Reading a nanobody interface on a DUF190 protein

The target is a DUF190 domain-containing protein from Chloroflexota, or possibly one domain of it. The site spans a helix, an exposed strand and nearby loops.

Target sequence: MIIQTCKGKRIRIFIGEAQEWHGKPLYRAIVEAVQQHGAAGATVMRGIEGFGPEHHLSTERLPDISENLPILIDIIERTDRVEALLPLLDGMVQRGMITVTSVEIISKKQY

Starting nanobody: EVQLVESGGGLVQAGGSLRLFCAASGFTDDYYITAWLRQAPGKRREWVADISTFGRTNYADSVKDRFTISRDNAKNTVSLQMNSLKPEDTAIYFCARAEGVIAGGIRLGLDEYDYWGQGTQVTVSS

Predicted structure:
Amino acid sequence: MIIQTCKGKRIRIFIGEAQEWHGKPLYRAIVEAVQQHGAAGATVMRGIEGFGPEHHLSTERLPDISENLPILIDIIERTDRVEALLPLLDGMVQRGMITVTSVEIISKKQY
Amino acid sequence: EVQLVESGGGLVQAGGSLRLFCAASGFTDDYYITAWLRQAPGKRREWVADISTFGRTNYADSVKDRFTISRDNAKNTVSLQMNSLKPEDTAIYFCARAEGVIAGGIRLGLDEYDYWGQGTQVTVSS
């Protein structure tokens, strides 16, 4: 058993559930684009309450104001693979925030 | 040590132009936003323009079409070309940097900028 580490990045994308990209939900378009790029994976998390750049409270507990819940997309990928991905994501996220944090990715290999 | 240093401020008549520079040194992060903010006497500091690692630029409505933010990667500098200056543009201009962010079309809060320069005075006389 060999423990390996490599340098990676954690990409977090903060957008609203109601945002669209060419007629589909932006969060779905981002997952599809990341998958096409060959990344190891992406996790989409929907907030049950919060407010974003518009500073309006959104909550699934109140259907009248649940239409734009916060969405977080979490991607962890090797640094060398992230460089091509980030410009694409920057172009897709017209309103929102993308954060990029350095991480060490720990993996185990069996021989 | 990380450092941001502004330059290029001064006195100019209304209708004139100035170019501000922000020199960055000691930074190692590849992903960041550099912004210009300004503070007039007795007023709150306000965002003016920003540019991200990928060159995406954003401008406050009050300066749109008059100011241009740009980046020179070879010199590690960000500049602000200010044209058609008005007395209302009189302020201390600050360069600020937020690391680990490549925001898409939103303004960052002042507390989200990690580093600030000392500021450079711009005075526009009538």

Numbering is sequential along each chain, not by an antibody scheme. Initially, the binder's CDR3 loop makes backbone hydrogen bonds along target Arg95 to Val100, while binder Tyr31, Phe54 and Arg56 meet the helix. However plausible they look, all structures and outcomes here are computed, not measured.

1. Q: What does G109P do in CDR3? A: It is predicted to be helpful and is kept. Binder Gly109 has no steady target contact, proline only grazes target His56, and binder Gly104 loses its backbone hydrogen bond to target Arg95. The contacts explain little, though proline may stiffen the loop.

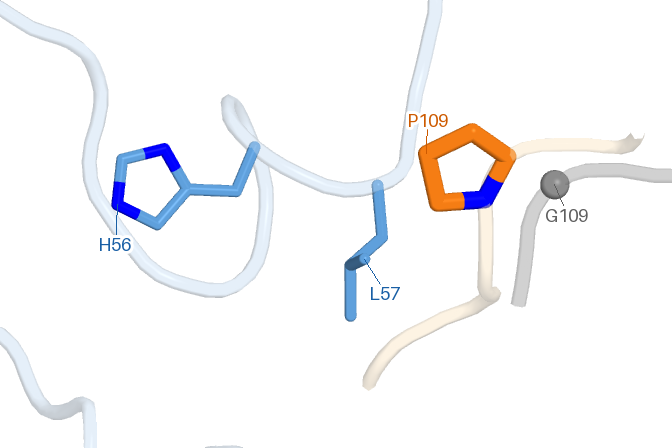
G109P near target His56 and Leu57, with the old residue gray, the new one orange and target residues blue. These views use one predicted model apiece and draw its polar contacts as dashes; the text goes by what most predictions agree on, which may be fewer bonds.

2. Q: What about D111E and E112L, further along CDR3? A: The pair is predicted to be harmless, and design 1 remains the best design so far. Neither position held a steady contact before. Leu112 now rests against target Met97, without a net gain.

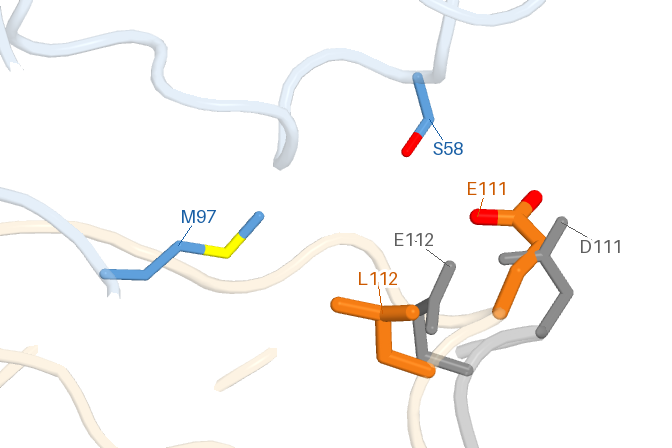
E112L and D111E with target Ser58 and Met97.

3. Q: How does R56Y in CDR2 fare with G100S and A103M in CDR3? A: The calculation strongly disfavors it. Beforehand, Arg56 hydrogen-bonds to target Gln94, Gly100 pairs with the backbone of target Val100, and Ala103 brushes the strand. Afterward the binder cannot be placed reliably, so no single change can be blamed.

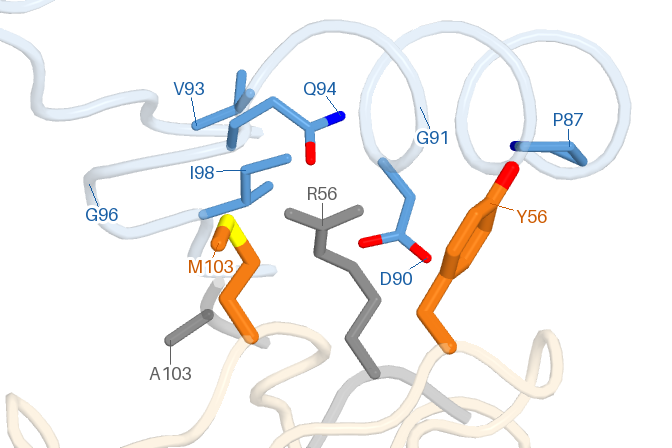
A103M and R56Y with target Asp90, Gln94, Gly96 and Ile98.

4. Q: What happens with G104Y and E112L in CDR3? A: The calculation favors them, and both are carried forward. Tyr104 keeps glycine's backbone hydrogen bond to target Gly96, adds a hydrogen bond to target Asp90, and lies against that residue and the stretch from Val93 to Ile98. A ring tipped with a hydroxyl plausibly suits this partly greasy, partly polar patch, although it is not tested alone. Position 112 has no steady contact either way. Binder Ile102 loses its packing with target Ile98, and binder Gly105 its backbone bond to target Gln94.

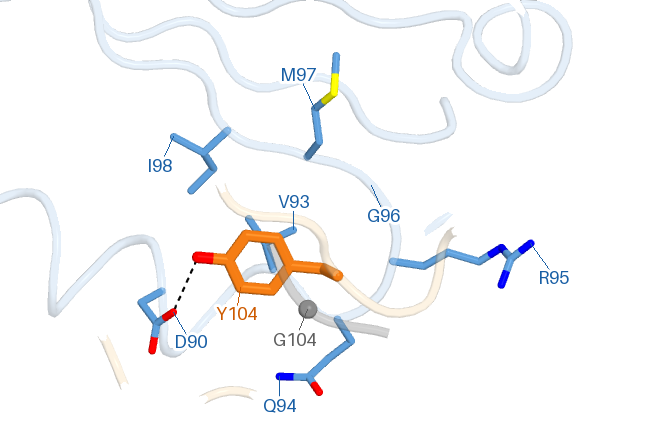
G104Y with target Asp90 and Val93 through Ile98.

5. Q: What do V101I and Y104A do in the same loop? A: They are predicted to be harmful. Position 101 shifts its packing from target Thr99 to Met97. Ala104 keeps the backbone bond and touches target Gln94, but gives up tyrosine's broad packing and its bond to target Asp90, a likely cost.

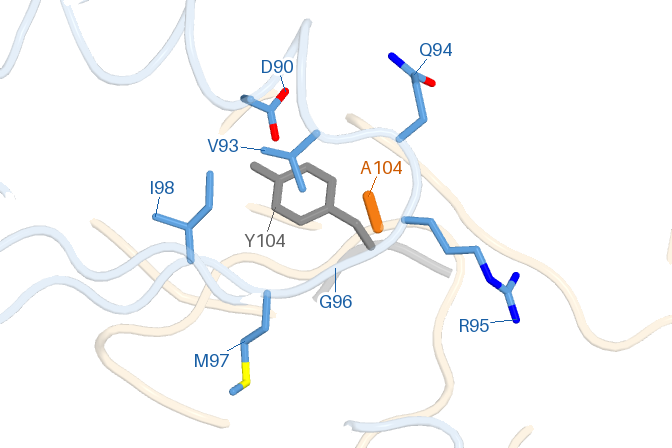
Y104A with target Asp90 and Val93 through Ile98.

6. Q: And I106Y with P109K, also in CDR3? A: The calculation disfavors this design. Ile106 sits against target Arg95 and Gly96, whereas tyrosine meets target Pro53, Gly96 and Met97, and binder Tyr104 loses contact with Met97. Neither residue at 109 engages the target steadily. Added bulk or lost loop stiffness could be responsible.

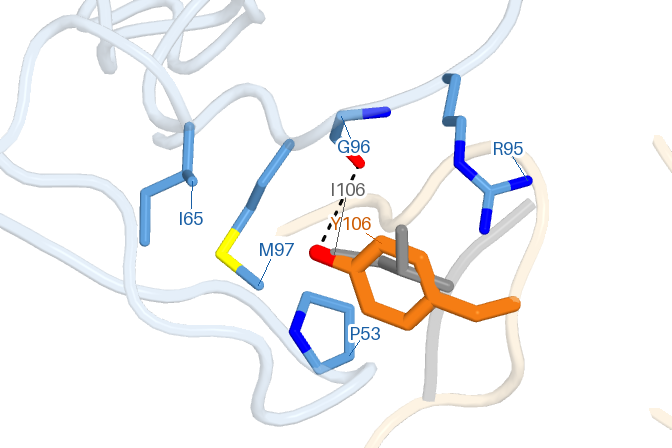
I106Y with target Pro53, Arg95, Gly96 and Met97.

7. Q: What if V101I and Y104A come with D111E? A: The combination is predicted to be harmful. Position 101 again trades target Thr99 for Met97, and 111 stays out of steady contact. Of tyrosine's interactions, Ala104 retains only the backbone bond to target Gly96, much as in design 5.

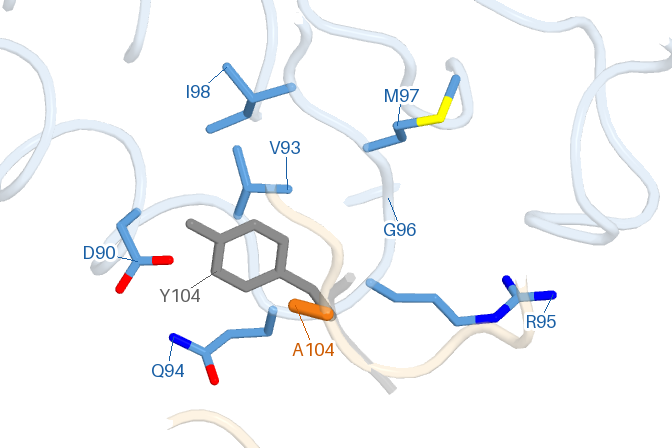
Y104A beside target Asp90 and Val93 through Ile98.

8. Q: What does S52N do alone in CDR2? A: It is disfavored by the calculation. Neither serine nor asparagine holds a target contact, but binder Tyr104 loses its packing against target Met97, so the effect may be indirect.

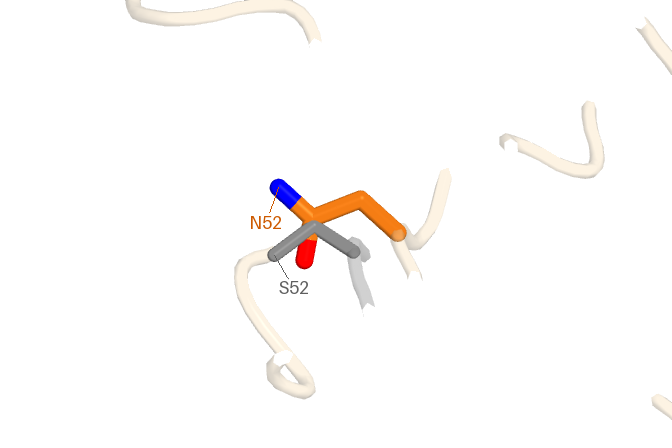
S52N, with no target residue close enough to draw.

9. Q: How do Y104V and L112Y fare? A: They are predicted to be harmful. Val104 keeps the backbone bond and packs against target Val93 and Gln94, but covers less and has no hydroxyl for target Asp90. Unlike leucine, Tyr112 packs against target Arg61 and Met97 and bonds to the Arg61 backbone, while binder Ile106 gains target Pro63. These additions apparently do not compensate.

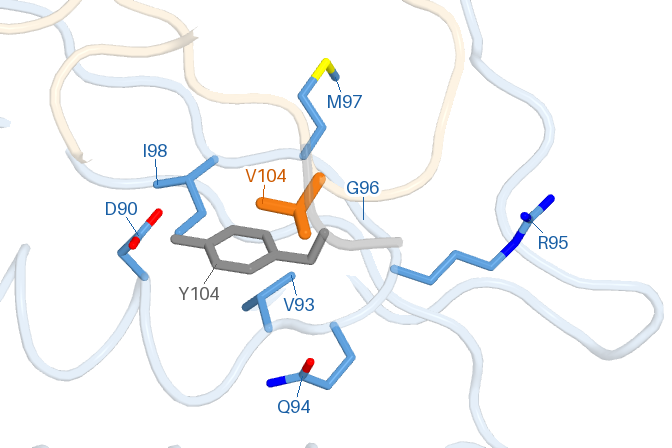
Y104V with target Asp90 and Val93 through Ile98.

10. Q: What about D111E by itself? A: It is predicted to be harmless, leaving design 4 as the best design so far. The side chain lengthens but keeps its charge, and neither version has a lasting target contact.

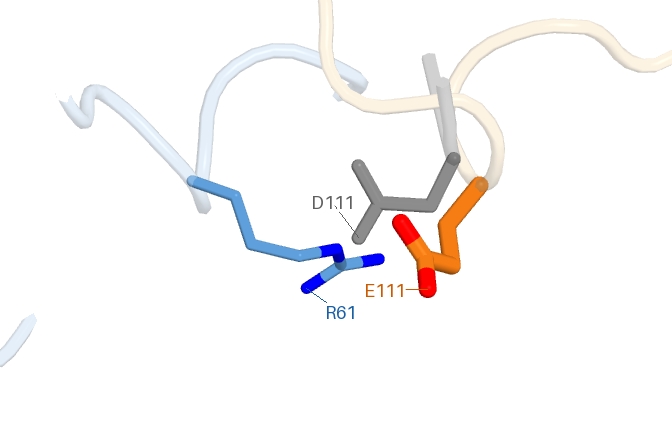
D111E with target Arg61.

11. Q: What happens when I33T in CDR1 joins S52N and D111E? A: The calculation favors the trio, and all are kept. None of these positions had a steady contact, and now only Glu111 grazes target His55. Binder Ile102 regains target Ile98, and binder Leu108 meets target Met97. Meanwhile binder Arg56 loses its bond to the backbone of target Asp90, and Tyr104 loses target Gln94 and Met97. Since neither S52N nor D111E helps alone, I33T or the combination may subtly reseat the loops.

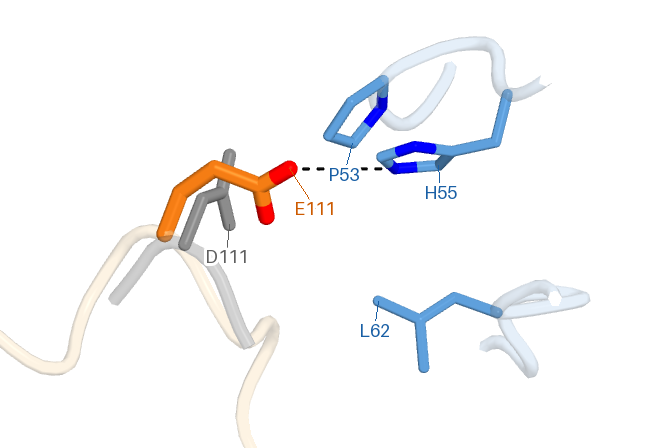
D111E with target Pro53, His55 and Leu62, the old binder laid onto the new pose.

12. Q: What do Y104N and L112Q do? A: They are predicted to be harmful. Asn104 bonds to the backbones of target Asp90 and Val93 and touches Gln94, but lacks tyrosine's packing against target Asp90, Arg95 and Ile98. Position 112 still only brushes target Met97, while binder Asn52 and Arg56 gain contacts with target Asp90. Extra hydrogen bonds seem a poor substitute for the ring.

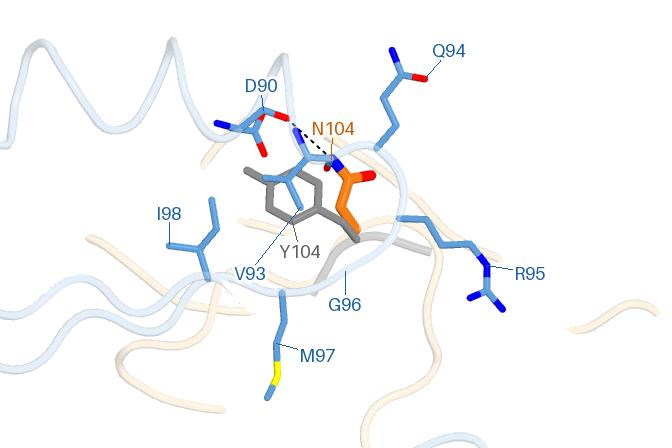
Y104N with target Asp90 and Val93 through Ile98.

13. Q: How does L110G in CDR3 fare? A: It is predicted to be harmless but is not adopted. Neither residue contacts the target steadily, suggesting that this side chain is dispensable.

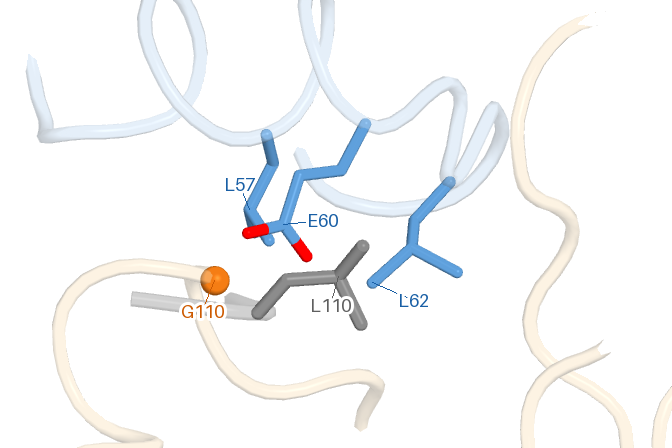
L110G with target Leu57, Glu60 and Leu62.

14. Q: And I106L? A: The calculation has no clear preference, so isoleucine stays. It packs against target Arg95, Gly96 and Met97, while leucine keeps only Gly96. A similarly sized hydrophobic side chain appears sufficient.

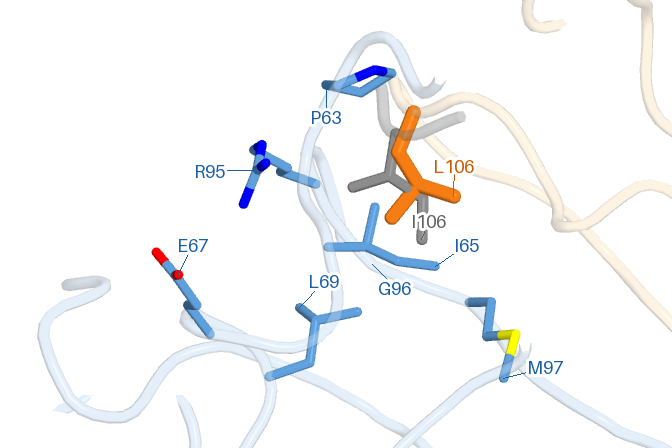
I106L with target Arg95, Gly96, Met97 and nearby residues.

15. Q: What about R107S with L110A in CDR3? A: The pair is predicted to be harmless and is not kept. Arg107 only skims target Leu62, Pro63 and Ile65, and serine skims Pro63. Position 110 remains unengaged, and binder Ile106 loses target Met97 at no evident cost.

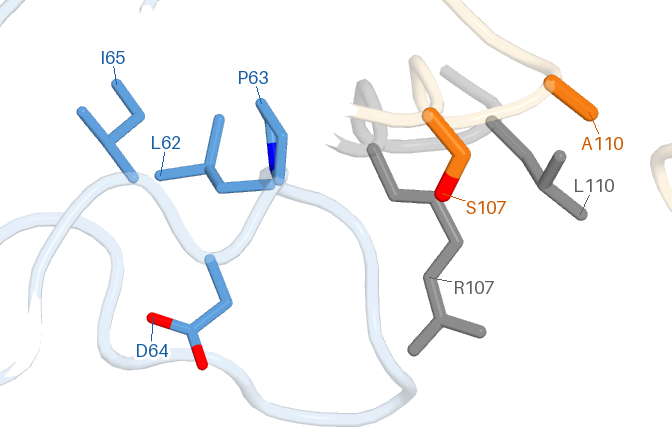
R107S and L110A with target Leu62 through Ile65.

16. Q: What happens with R56S and Y104M? A: The calculation disfavors them. At 56, a salt bridge to target Asp90 becomes a hydrogen bond, and binder Asn52 also bonds there. Met104 keeps the backbone bond and packs against target Val93 and Gly96 through Ile98, but loses Asp90. Losing either the charge pair or the tyrosine could explain the result.

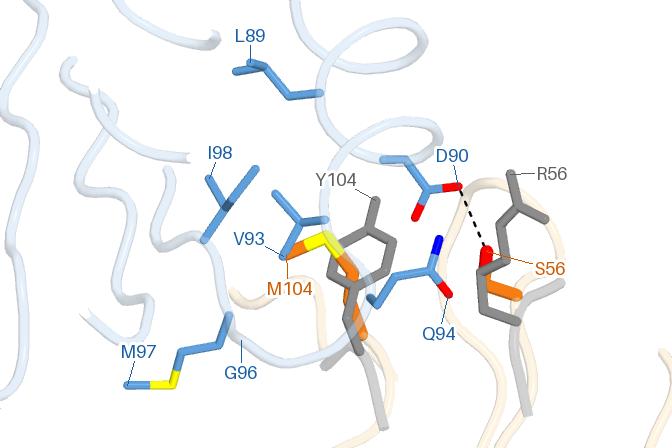
Y104M and R56S with target Asp90, Val93, Met97 and Ile98.

17. Q: How does F54I in CDR2 fare with G100L? A: It is predicted to be very harmful. Phe54 covers target Leu86, Pro87 and Asp90, whereas isoleucine reaches only Asp90. Leu100 keeps the backbone bond to target Val100, but its bulk may disturb CDR3, where Ile102 and Ile106 lose packing with target Ile98 and Met97, respectively. New bonds from binder Arg56 to the target backbone do not rescue the design.

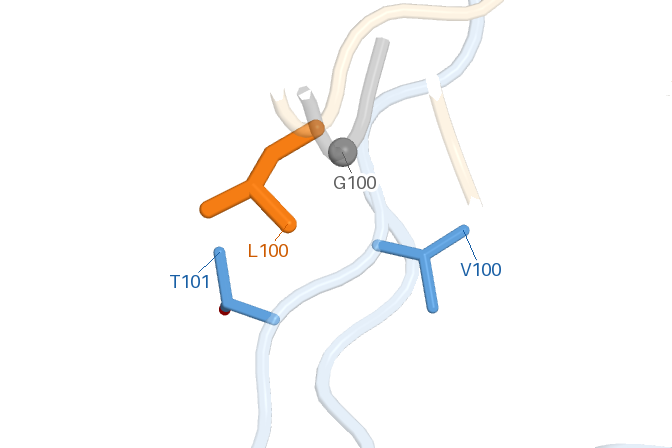
G100L with target Val100 and Thr101.

18. Q: What do F54M, R56N and R107Y do together? A: They are disfavored by the calculation. Met54 loses target Leu86 and Pro87, and Asn56 replaces the salt bridge to target Asp90 with a hydrogen bond. Tyr107 swaps arginine's glancing contacts for packing and a hydrogen bond at target His55, but binder Ile102 and Ile106 lose packing along the strand. The gain at the edge probably cannot offset these central losses.

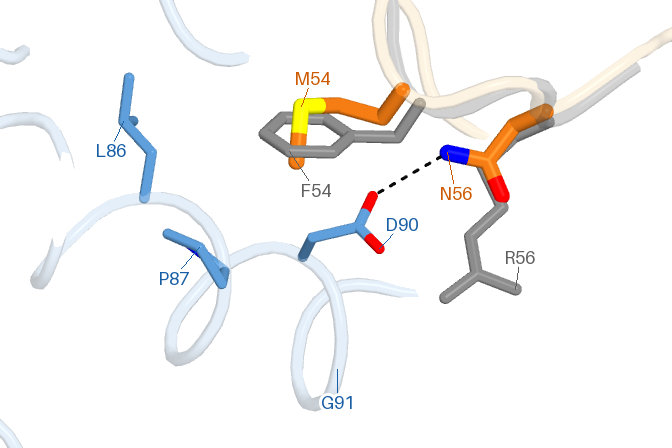
F54M and R56N with target Leu86, Pro87, Asp90 and Gly91.

The best overall is design 11, which carries I33T, S52N, G104Y, G109P, D111E and E112L. The calculation strongly favors it over the start and models its interface confidently.

Final sequence: EVQLVESGGGLVQAGGSLRLFCAASGFTDDYYTTAWLRQAPGKRREWVADINTFGRTNYADSVKDRFTISRDNAKNTVSLQMNSLKPEDTAIYFCARAEGVIAYGIRLPLELYDYWGQGTQVTVSS

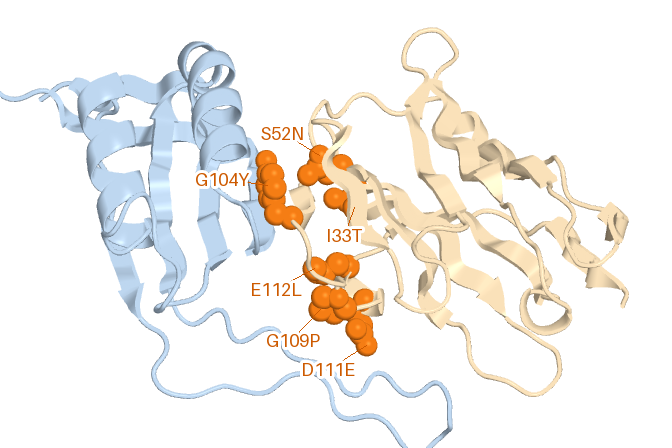
The final complex, with the target pale blue, the binder pale orange and side chains that differ from the start as orange spheres.

What does this target want? The predictions favor a CDR3 whose backbone, at binder Gly100, Ile102 and Tyr104, pairs with target Val100, Ile98 and Gly96, with aliphatic side chains at binder 106 and 108 near target Met97. They favor tyrosine at 104, which combines broad packing with a hydrogen bond to target Asp90, and proline over glycine at 109. At the helix, the preferred designs place aromatic Tyr31 and Phe54 against target Leu86, and positively charged Arg56 beside target Asp90.

The predictions argue against replacing binder Tyr104, Phe54 or Arg56, or adding a side chain at Gly100. Every design that does so fares worse, although each also carries other changes. Binder positions 107 and 110 tolerate smaller residues, and new contacts with the target's outlying loops appear not to repay losses at the strand and helix.